The target was a molecular chaperone from Bacillota, or possibly one domain of it: MKLSKYEKETIILTNEEDRYYSVYTFNQGLQKRLKNFAERYPECCYLSNSTKEGSETYIIQKGRLSLNLRPPYAKERIQKALETIQMAREEKSKGS

The starting antibody Fv, with each chain numbered sequentially, was: VH: QVQLVQSGAEVKKPGASVKVSCKASGYTYSYYFLHWVRQAPGQGLEWMGETLLGSRRLTYNEKFKGKATMTRDTSTSTAYMELSSLRSEDTAVYYCTIRDFVNEYKLYWGQGTLVTVSS VL: DIVMTQTPLSLSVTPGQPASISCRSSQSLLGKNGNSNLEWYLQKPGQSPKLLIYKASNRESGVPDRFSGSGSGTDFTLKISRVEAEDVGVYYCFQYYSLPATFGQGTKLEIK

Here is the predicted structure of the unmutated complex.
Amino acid sequence: MKLSKYEKETIILTNEEDRYYSVYTFNQGLQKRLKNFAERYPECCYLSNSTKEGSETYIIQKGRLSLNLRPPYAKERIQKALETIQMAREEKSKGS
Amino acid sequence: QVQLVQSGAEVKKPGASVKVSCKASGYTYSYYFLHWVRQAPGQGLEWMGETLLGSRRLTYNEKFKGKATMTRDTSTSTAYMELSSLRSEDTAVYYCTIRDFVNEYKLYWGQGTLVTVSS
Amino acid sequence: DIVMTQTPLSLSVTPGQPASISCRSSQSLLGKNGNSNLEWYLQKPGQSPKLLIYKASNRESGVPDRFSGSGSGTDFTLKISRVEAEDVGVYYCFQYYSLPATFGQGTKLEIK
């Protein structure tokens, strides 16, 4: 069966009692990373299931998966980028 | 203890519709694969479709598209299957079953709901 | 669609004798982790189906060790070493490796 991009989900599931995450995903980049990690560290991560449609489910120990939150770019960087764009627009309109 | 309790038997006339419910209790996550399976009298089991509860994904066996509509109410942990334009060949026992999301080999079955379509 | 074909469709066995049921899939059920994604169910008269075997050869908890599963890829066998009266019912092979999930036709086991 062919699944749409919407149906090709990624779900990371755990609770406060379990010592692992279950990672269900169709995302090939994540699958490659999990596969490589599971091969190197089989005591910490393993492939528990796969389907013909391309989903894979990995079990990975808590503490081996980190979810990082990155701040937005600083206002100074945004303002500098806008000024650079504006200068480029003015350069182009003058013809050089 | 996980339990699946289905709605009671139904007798319907051709052309009517029916809505079978399946209430899950004792399951600790809101994410699980819920399947519908039918069994006509004296016949084998047929997989009708699945939903991954906790997501918007719904997958139908092509044989039952247009016949079956699966819905859910996550607030009551209840899944529904509506069968439309009933015909005598829709007479069957309809089962719901859950497959655990983490250990997909742990299965729980409802008791089945007999739907009888007679003229 | 993966077609699941069981043989025989009916089996009559003297108590204490062995029984064997074959299941063939039209496509391989071999997953990336090397497991064959084949399940066996027993539906006793008047009951819902119950899982016996998962991943072709693993017995579900509470299933007697007289039941065993074997095979890989496309060719699978369920064996009962000594049939008992409580084993009466219909046996189904099932795959959920590929959508739509599919059952075999069922094998009815009866006691002679």
């Amino acid at each position: 069966m062919k699944l749409s991009k919407y149906e090709k989900e990624t779900i990371i599931l755990t609770n406060e009692e379990d010592r692992y995450y279950s990672v269900y995903t169709f995302n090939q980049g994540l699958q490659k990373r999990l596969k490589n990690f599971a091969e190197r560290y089989p005591e910490c991560c393993y492939l528990s299931n796969s389907t013909k449609e391309g989903s894979e489910t990995y079990i990975i120990q808590k503490g081996r998966l980190s979810l990082n939150l990155r701040p937005p770019y600083a206002k100074e960087r945004i303002q500098k980028a806008l000024e650079t764009i504006q200068m480029a627009r003015e350069e182009k309109s003058k013809g050089s | 203890q996980v339990q699946l309790v289905q709605s009671g038997a139904e007798v319907k006339k051709p052309g009517a519709s029916v809505k079978v419910s399946c209430k899950a209790s004792g399951y600790t996550y809101s994410y699980y694969f819920l399947h519908w399976v039918r069994q006509a009298p004296g016949q084998g089991l047929e997989w009708m479709g699945e939903t991954l509860l906790g997501s918007r994904r719904l997958t139908y066996n092509e044989k039952f598209k247009g016949k079956a509509t699966m819905t859910r109410d996550t607030s009551t942990s209840t899944a529904y299957m509506e069968l439309s334009s009933l015909r005598s060949e829709d007479t069957a026992v309809y089962y719901c079953t859950i497959r655990d999301f983490v250990n997909e080999y742990k299965l729980y079955w409802g008791q089945g709901t007999l739907v009888t379509v007679s003229s | 669609d993966i077609v699941m074909t069981q043989t025989p469709l009916s089996l009559s066995v003297t108590p204490g004798q062995p029984a064997s049921i074959s299941c063939r899939s039209s496509q391989s059920l071999l997953g990336k982790n090397g497991n064959s994604n084949l399940e066996w169910y027993l539906q006793k008269p008047g009951q819902s189906p119950k899982l016996l075997i998962y991943k072709a050869s693993n017995r579900e908890s509470g299933v007697p060790d007289r039941f065993s599963g074997s095979g890989s890829g496309t060719d699978f066998t369920l064996k009962i070493s000594r049939v008992e009266a409580e084993d009466v019912g219909v046996y189904y092979c099932f795959q959920y490796y590929s959508l739509p999930a599919t059952f075999g036709q069922g094998t009815k086991l009866e006691i002679k």

All structures and effects on binding here were computed predictions, and none was measured.

The first candidate was heavy-chain Y31F + light-chain K55G, and its predicted status was affinity retained. Heavy-chain Y31 had rested against the target's I11 and L13, while phenylalanine kept only L13. Glycine gave up the light-chain lysine's hydrogen bond to the backbone of target S48. Neither lost contact seemed essential, and the starting design remained the baseline.

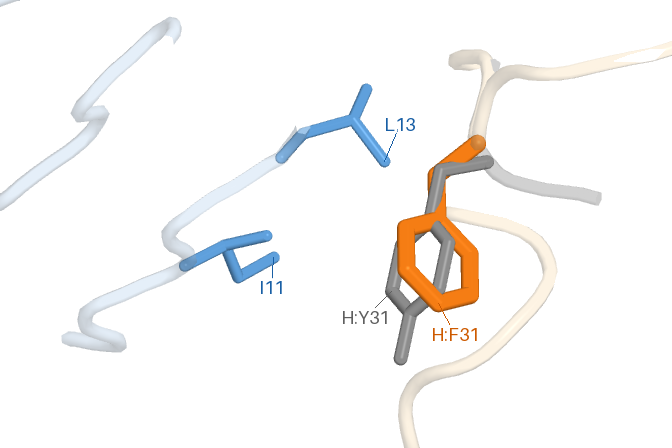
Heavy-chain Y31F beside target I11 and L13, with the old side chain in gray, the new one in orange and target residues in blue. Dashes in these pictures mark polar contacts in a single prediction; a bond that most other predictions lack is treated as absent in the text.

My read on light-chain N37D + L99Y, from the prediction, was a probable loss in affinity. Light-chain L99 had nestled against the target's M1 and E53, hydrogen-bonding to both through its backbone, while light-chain N37 only grazed target N49 and S50. The candidate could not be placed reliably, so no new contacts explained the loss.

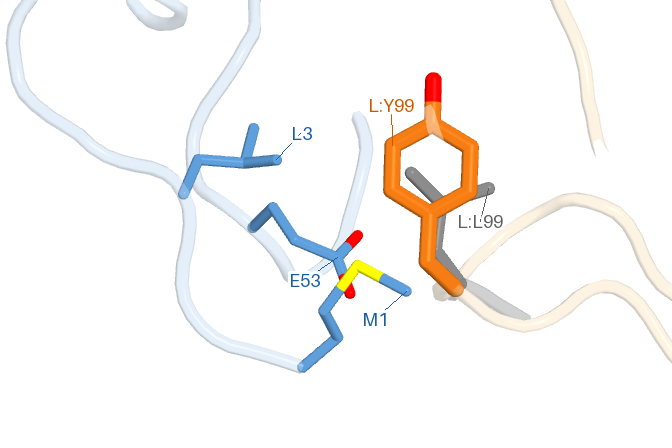
Light-chain L99Y with target M1, L3 and E53.

In the presence of heavy-chain F101I + light-chain S98K, predicted binding appeared greatly diminished. The phenylalanine had covered a hydrophobic patch of target I11, L13 and Y24, and the serine had hydrogen-bonded to target E53 while touching K52. No dependable pose emerged. Isoleucine may have covered the patch poorly, or the new lysine may have been repelled by target K52.

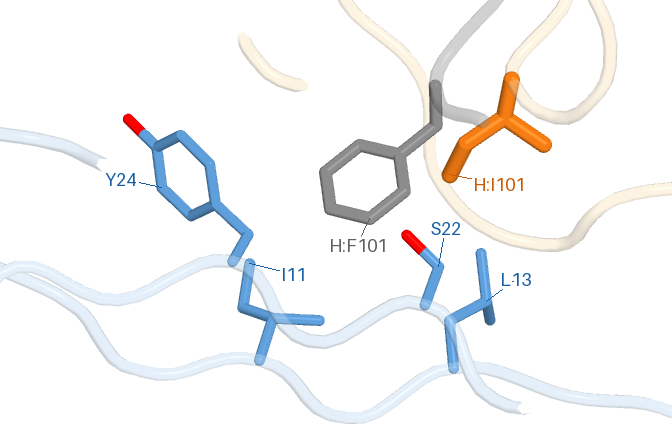
Heavy-chain F101I, laid onto the earlier design's pose, with target I11, L13, S22 and Y24.

With heavy-chain E104Q + light-chain P100E in place, modelled binding rose. Glutamine kept the hydrogen bond to target N49 and added one to T57, plausibly because an amide can donate as well as accept. The new light-chain glutamate settled against target M1. Elsewhere, light-chain N37 gained hydrogen bonds to target N49 and S50, though heavy-chain R57 lost its bond to target Y24. Both swaps entered the baseline.

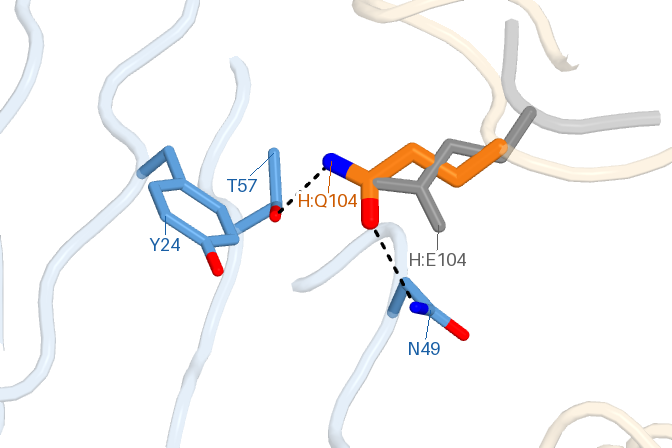
Heavy-chain E104Q with target Y24, N49 and T57.

Against that baseline, light-chain Y97F + L99G was predicted to make a far poorer binder. The tyrosine had lain along the target's S50, T51 and K52, and the leucine against its M1, L3 and E53. The new pose was uncertain. I suspected glycine, which removed a whole side chain and could loosen the loop, but the swaps were not tested apart.

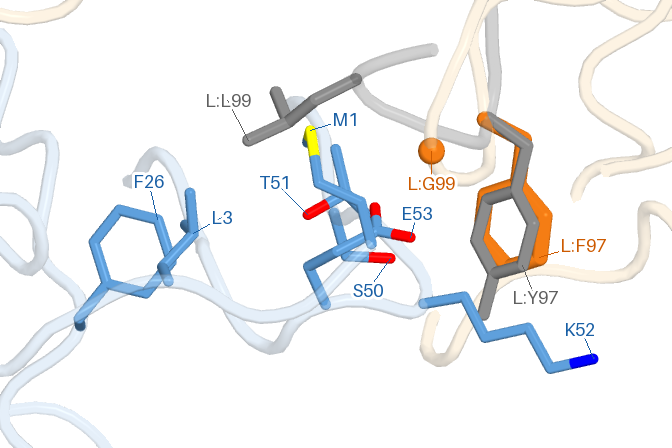
Light-chain Y97F + L99G with target M1, L3, F26, S50, T51, K52 and E53.

For light-chain K32Y + Y97E + E100Y, the computed verdict was diminished affinity. Replacing the lysine removed a salt bridge to target E56 and a backbone hydrogen bond to S50, and the incoming tyrosine leaned on target K35 and L47 instead. Light-chain E97 kept the backbone bond to target K52 but no longer covered S50 and T51. Light-chain Y100 reached target E53 as well as M1, apparently too little compensation.

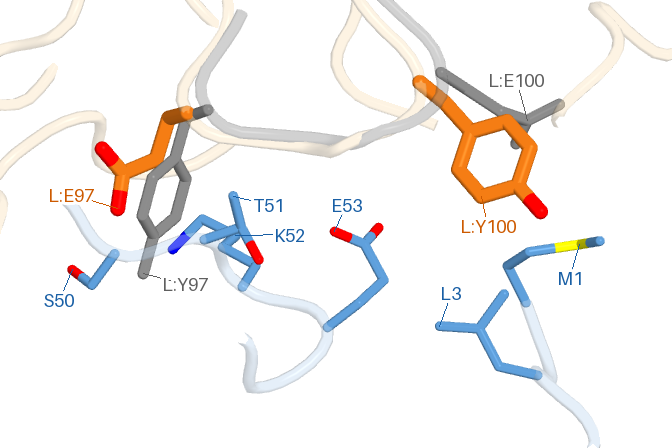
Light-chain Y97E + E100Y with target M1, L3, S50, T51, K52 and E53.

I read the prediction for heavy-chain F33Y + R56I + light-chain L99F as a probable gain in affinity. Light-chain F99 kept leucine's partners and added the target's F26 and T51, suggesting that the broad ring filled this partly hydrophobic site more fully. Heavy-chain I56 stayed on target Y6, picked up E7 and made a backbone hydrogen bond to E9, while heavy-chain Y33 eased away from target Y24. All three swaps were carried forward, with their separate contributions unknown.

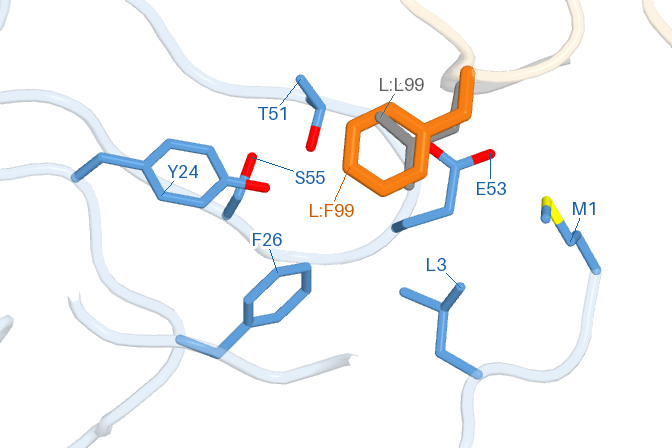
Light-chain L99F with target M1, L3, Y24, F26, T51, E53 and S55.

With light-chain G31Y + F99M present, modelled binding appeared diminished. The tyrosine made new contacts with target L47, S50 and E56, including a hydrogen bond to E56. Methionine, however, lost target M1, and heavy-chain contacts with target E7, L13 and D18 slipped away. A flexible side chain may have braced the interface less well than the ring had.

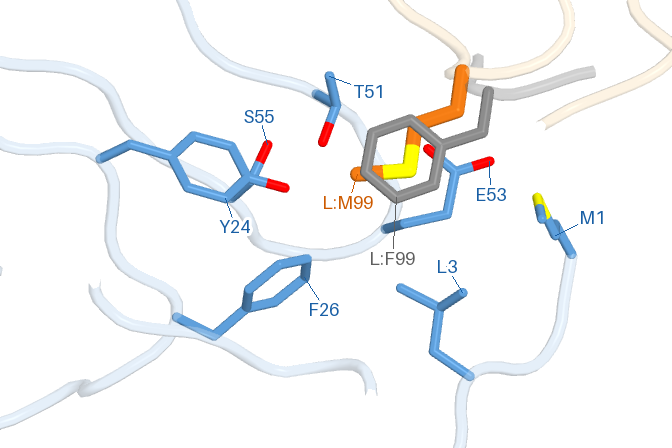
Light-chain F99M with target M1, L3, Y24, F26, T51, E53 and S55.

Once heavy-chain S55G + light-chain Q27W was in place, predicted binding rose. Each swap surrendered a hydrogen bond, the serine's to target E9 and the glutamine's to target K52. In return, tryptophan lay against that lysine and heavy-chain I56 closed in on target E9. An indole ring suits lysine's long carbon chain and positive tip, which may have outweighed the lost bonds. The pair joined the baseline.

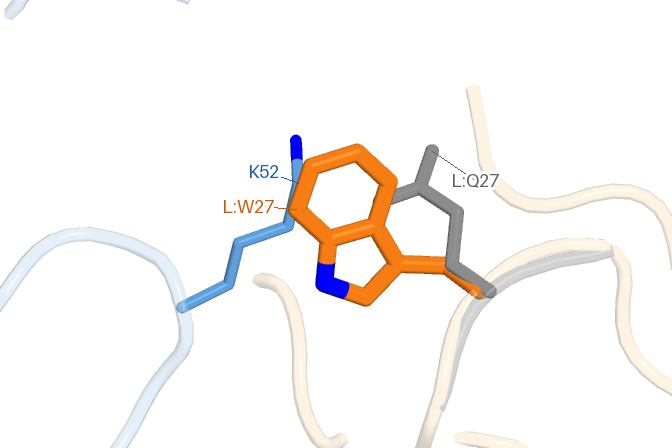
Light-chain Q27W with target K52.

Compared with this baseline, heavy-chain Y29L + light-chain F99H was predicted to leave a much poorer binder. The tyrosine had touched target L13 and hydrogen-bonded to D18 and Y20, whereas leucine found no lasting partner. Histidine formed hydrogen bonds to target T51 and S55 and met Y24, but let go of M1, L3 and F26. Its polar ring may have been a poor substitute among those greasy side chains.

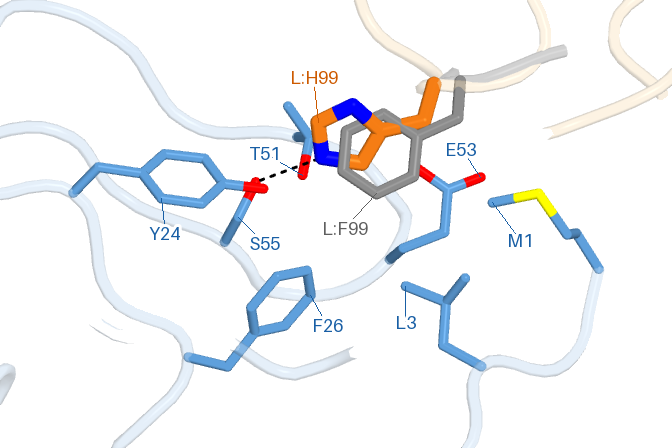
Light-chain F99H with target M1, L3, Y24, F26, T51, E53 and S55.

The predicted status of light-chain K55D + E100D was affinity diminished. The lysine had only brushed target S48 and N49, and its replacement made no consistent contact. At light-chain position 100, aspartate was one carbon shorter than glutamate and scarcely reached target M1. That lost reach or the extra net negative charge could have been responsible.

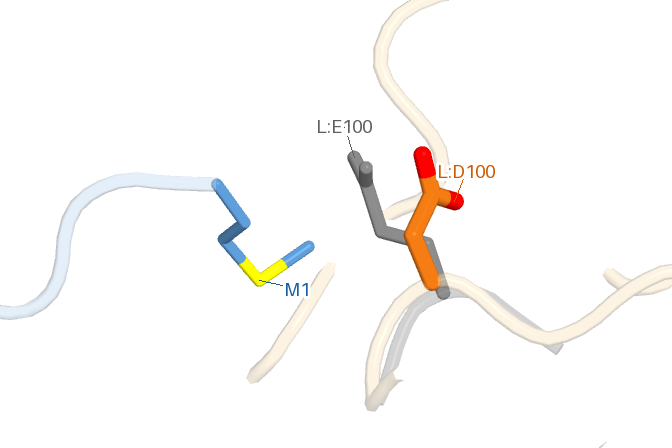
Light-chain E100D with target M1.

My reading of heavy-chain G55K + R57M + Q104S was a large loss in predicted affinity. None of the new side chains held on to the target. The arginine's contact with target L3 disappeared, as did the glutamine's hydrogen bonds to N49 and T57, perhaps because serine was too short. Heavy-chain Y31 and F101 also came off target I11, suggesting a wider disturbance.

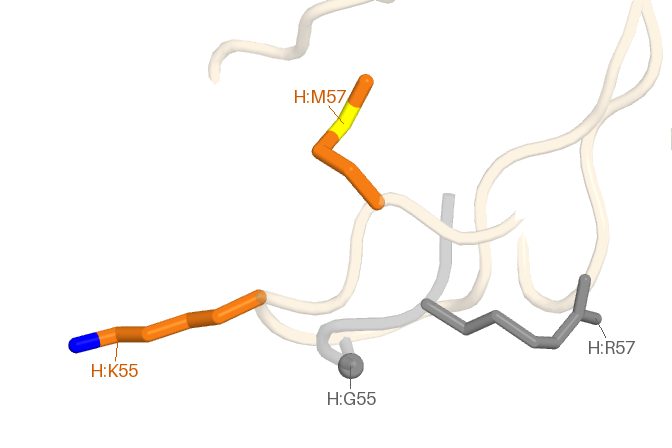
Heavy-chain R57M + G55K, with the old binder laid onto the new pose and no target residue near enough to draw.

In the presence of heavy-chain Y29K + Q104L, computed binding appeared enhanced. Lysine abandoned the tyrosine's contacts with target L13, D18 and Y20, and leucine stayed against target N49 without glutamine's hydrogen bonds. Although heavy-chain I56 regained target E7, the contacts did not readily explain the gain. Both swaps went into the baseline. Since heavy-chain Y29 was dispensable here, light-chain F99H became the likelier cause of the earlier drop with heavy-chain Y29L.

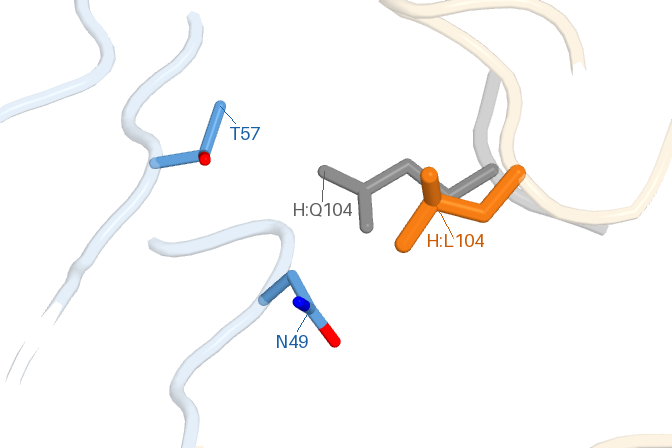
Heavy-chain Q104L with target N49 and T57.

With heavy-chain L34M + L53F + K106R in place, predicted binding stayed level. None of these positions engaged the target consistently before or after, which probably explained the indifference. The baseline stayed as it was.

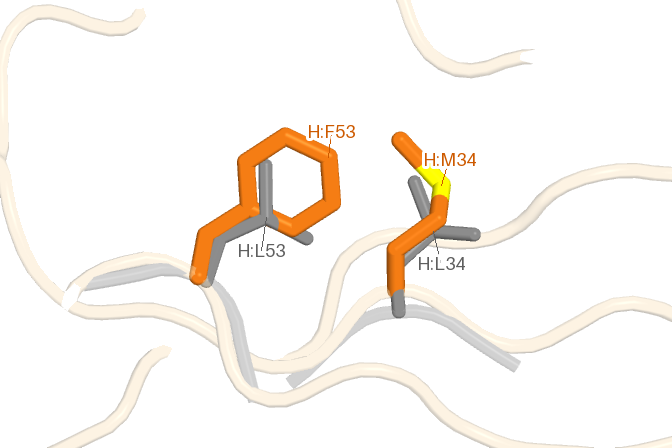
Heavy-chain L34M + L53F, with no target residue near enough to draw.

Against the same baseline, heavy-chain L53F + K106R alone was predicted to leave the binder essentially unchanged. Both residues again lacked a lasting target partner. Comparison with the previous candidate suggested that heavy-chain L34M had been masking neither a benefit nor a cost.

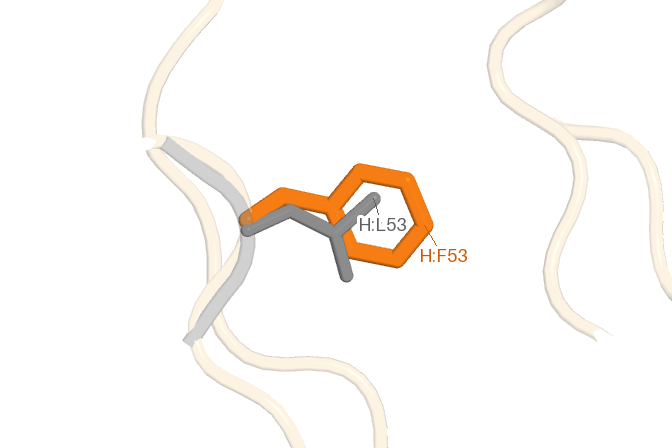
Heavy-chain L53F, with no target residue in drawing range.

For heavy-chain L34M + light-chain N35D, the modelled verdict was affinity retained. Methionine again stayed out of contact. Aspartate just grazed target S48, while nearby light-chain N33 lost its hydrogen bond to that residue's backbone. The exchange seemed to matter little, and neither swap was kept.

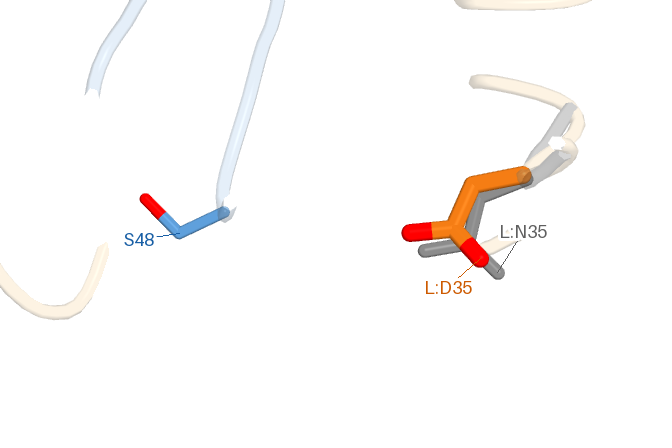
Light-chain N35D with target S48.

My take on the prediction for heavy-chain I56P + L58Y was a probable loss in affinity. Proline still touched target Y6 and E9 but lost E7 and the backbone hydrogen bond to E9. It has no backbone NH and restricts a loop's shape, either of which could have broken that bond. The tyrosine, like the leucine before it, only skimmed target E7.

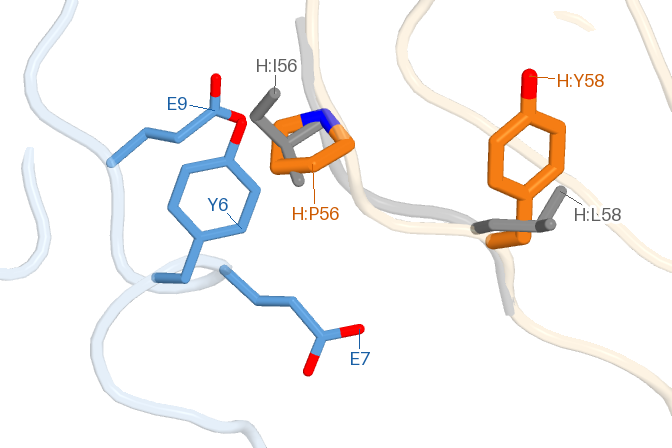
Heavy-chain I56P + L58Y with target Y6, E7 and E9.

With heavy-chain V102D + L104H + light-chain E100S present, predicted binding appeared diminished. Aspartate hydrogen-bonded to target Y20 and S22, and histidine to N49, while serine remained at the fringe near target M1 and E53. But the aspartate also sat close to the target's negatively charged D18. That repulsion, along with the cost of stripping water from polar groups, may have outweighed the new bonds.

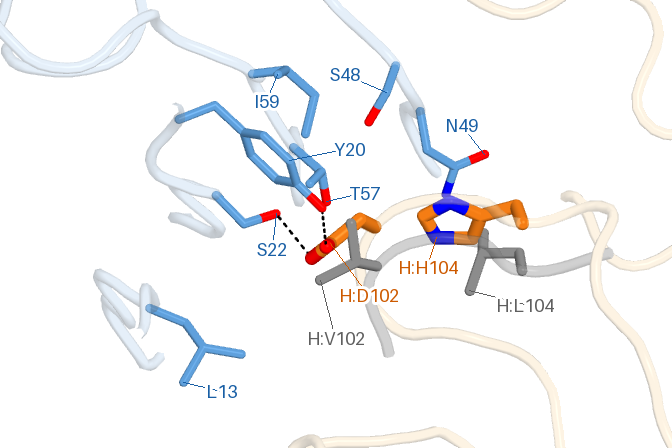
Heavy-chain V102D + L104H with target L13, Y20, S22, S48, N49, T57 and I59.

The best design overall was the baseline set by heavy-chain Y29K + Q104L, which had a confidently modelled interface and was predicted to bind far better than the start. Relative to the start, it carried heavy-chain Y29K + F33Y + S55G + R56I + E104L and light-chain Q27W + L99F + P100E.

Its sequence was: VH: QVQLVQSGAEVKKPGASVKVSCKASGYTKSYYYLHWVRQAPGQGLEWMGETLLGGIRLTYNEKFKGKATMTRDTSTSTAYMELSSLRSEDTAVYYCTIRDFVNLYKLYWGQGTLVTVSS VL: DIVMTQTPLSLSVTPGQPASISCRSSWSLLGKNGNSNLEWYLQKPGQSPKLLIYKASNRESGVPDRFSGSGSGTDFTLKISRVEAEDVGVYYCFQYYSFEATFGQGTKLEIK

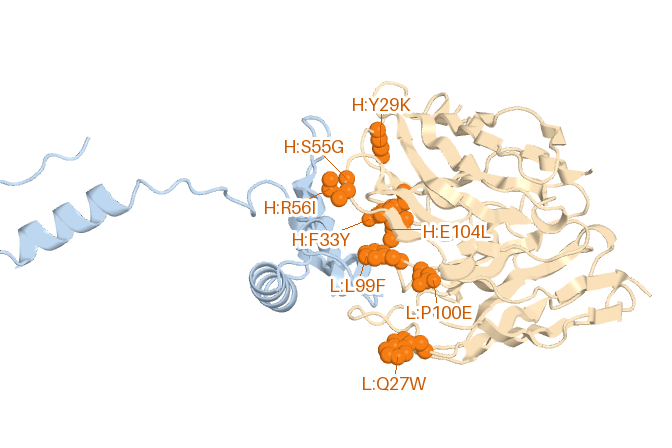
The whole final complex, with the target in pale blue, the binder in pale orange and side chains that differ from the start as orange spheres.

On the light chain, the predictions favored phenylalanine at position 99, against the target's M1, L3, F26, T51 and E53. They also favored aromatic rings at light-chain 27 and 97 around target K52, serine at light-chain 98 to hydrogen-bond with target E53, and lysine at light-chain 32 to pair with target E56. On the heavy chain, they favored nonpolar side chains: phenylalanine at 101 over target I11, L13 and Y24, valine at 102 by target S22, leucine at 104 on target N49, and isoleucine at 56, with its backbone free to bond to target E9.

The swaps came in groups, so these preferences were inferences. With that caution, the predictions argued against glycine, methionine or polar rings at light-chain 99, proline at heavy-chain 56, and a negative charge near target D18. Extra hydrogen bonds were an unreliable guide, and the favored designs kept the target's hydrophobic patches covered.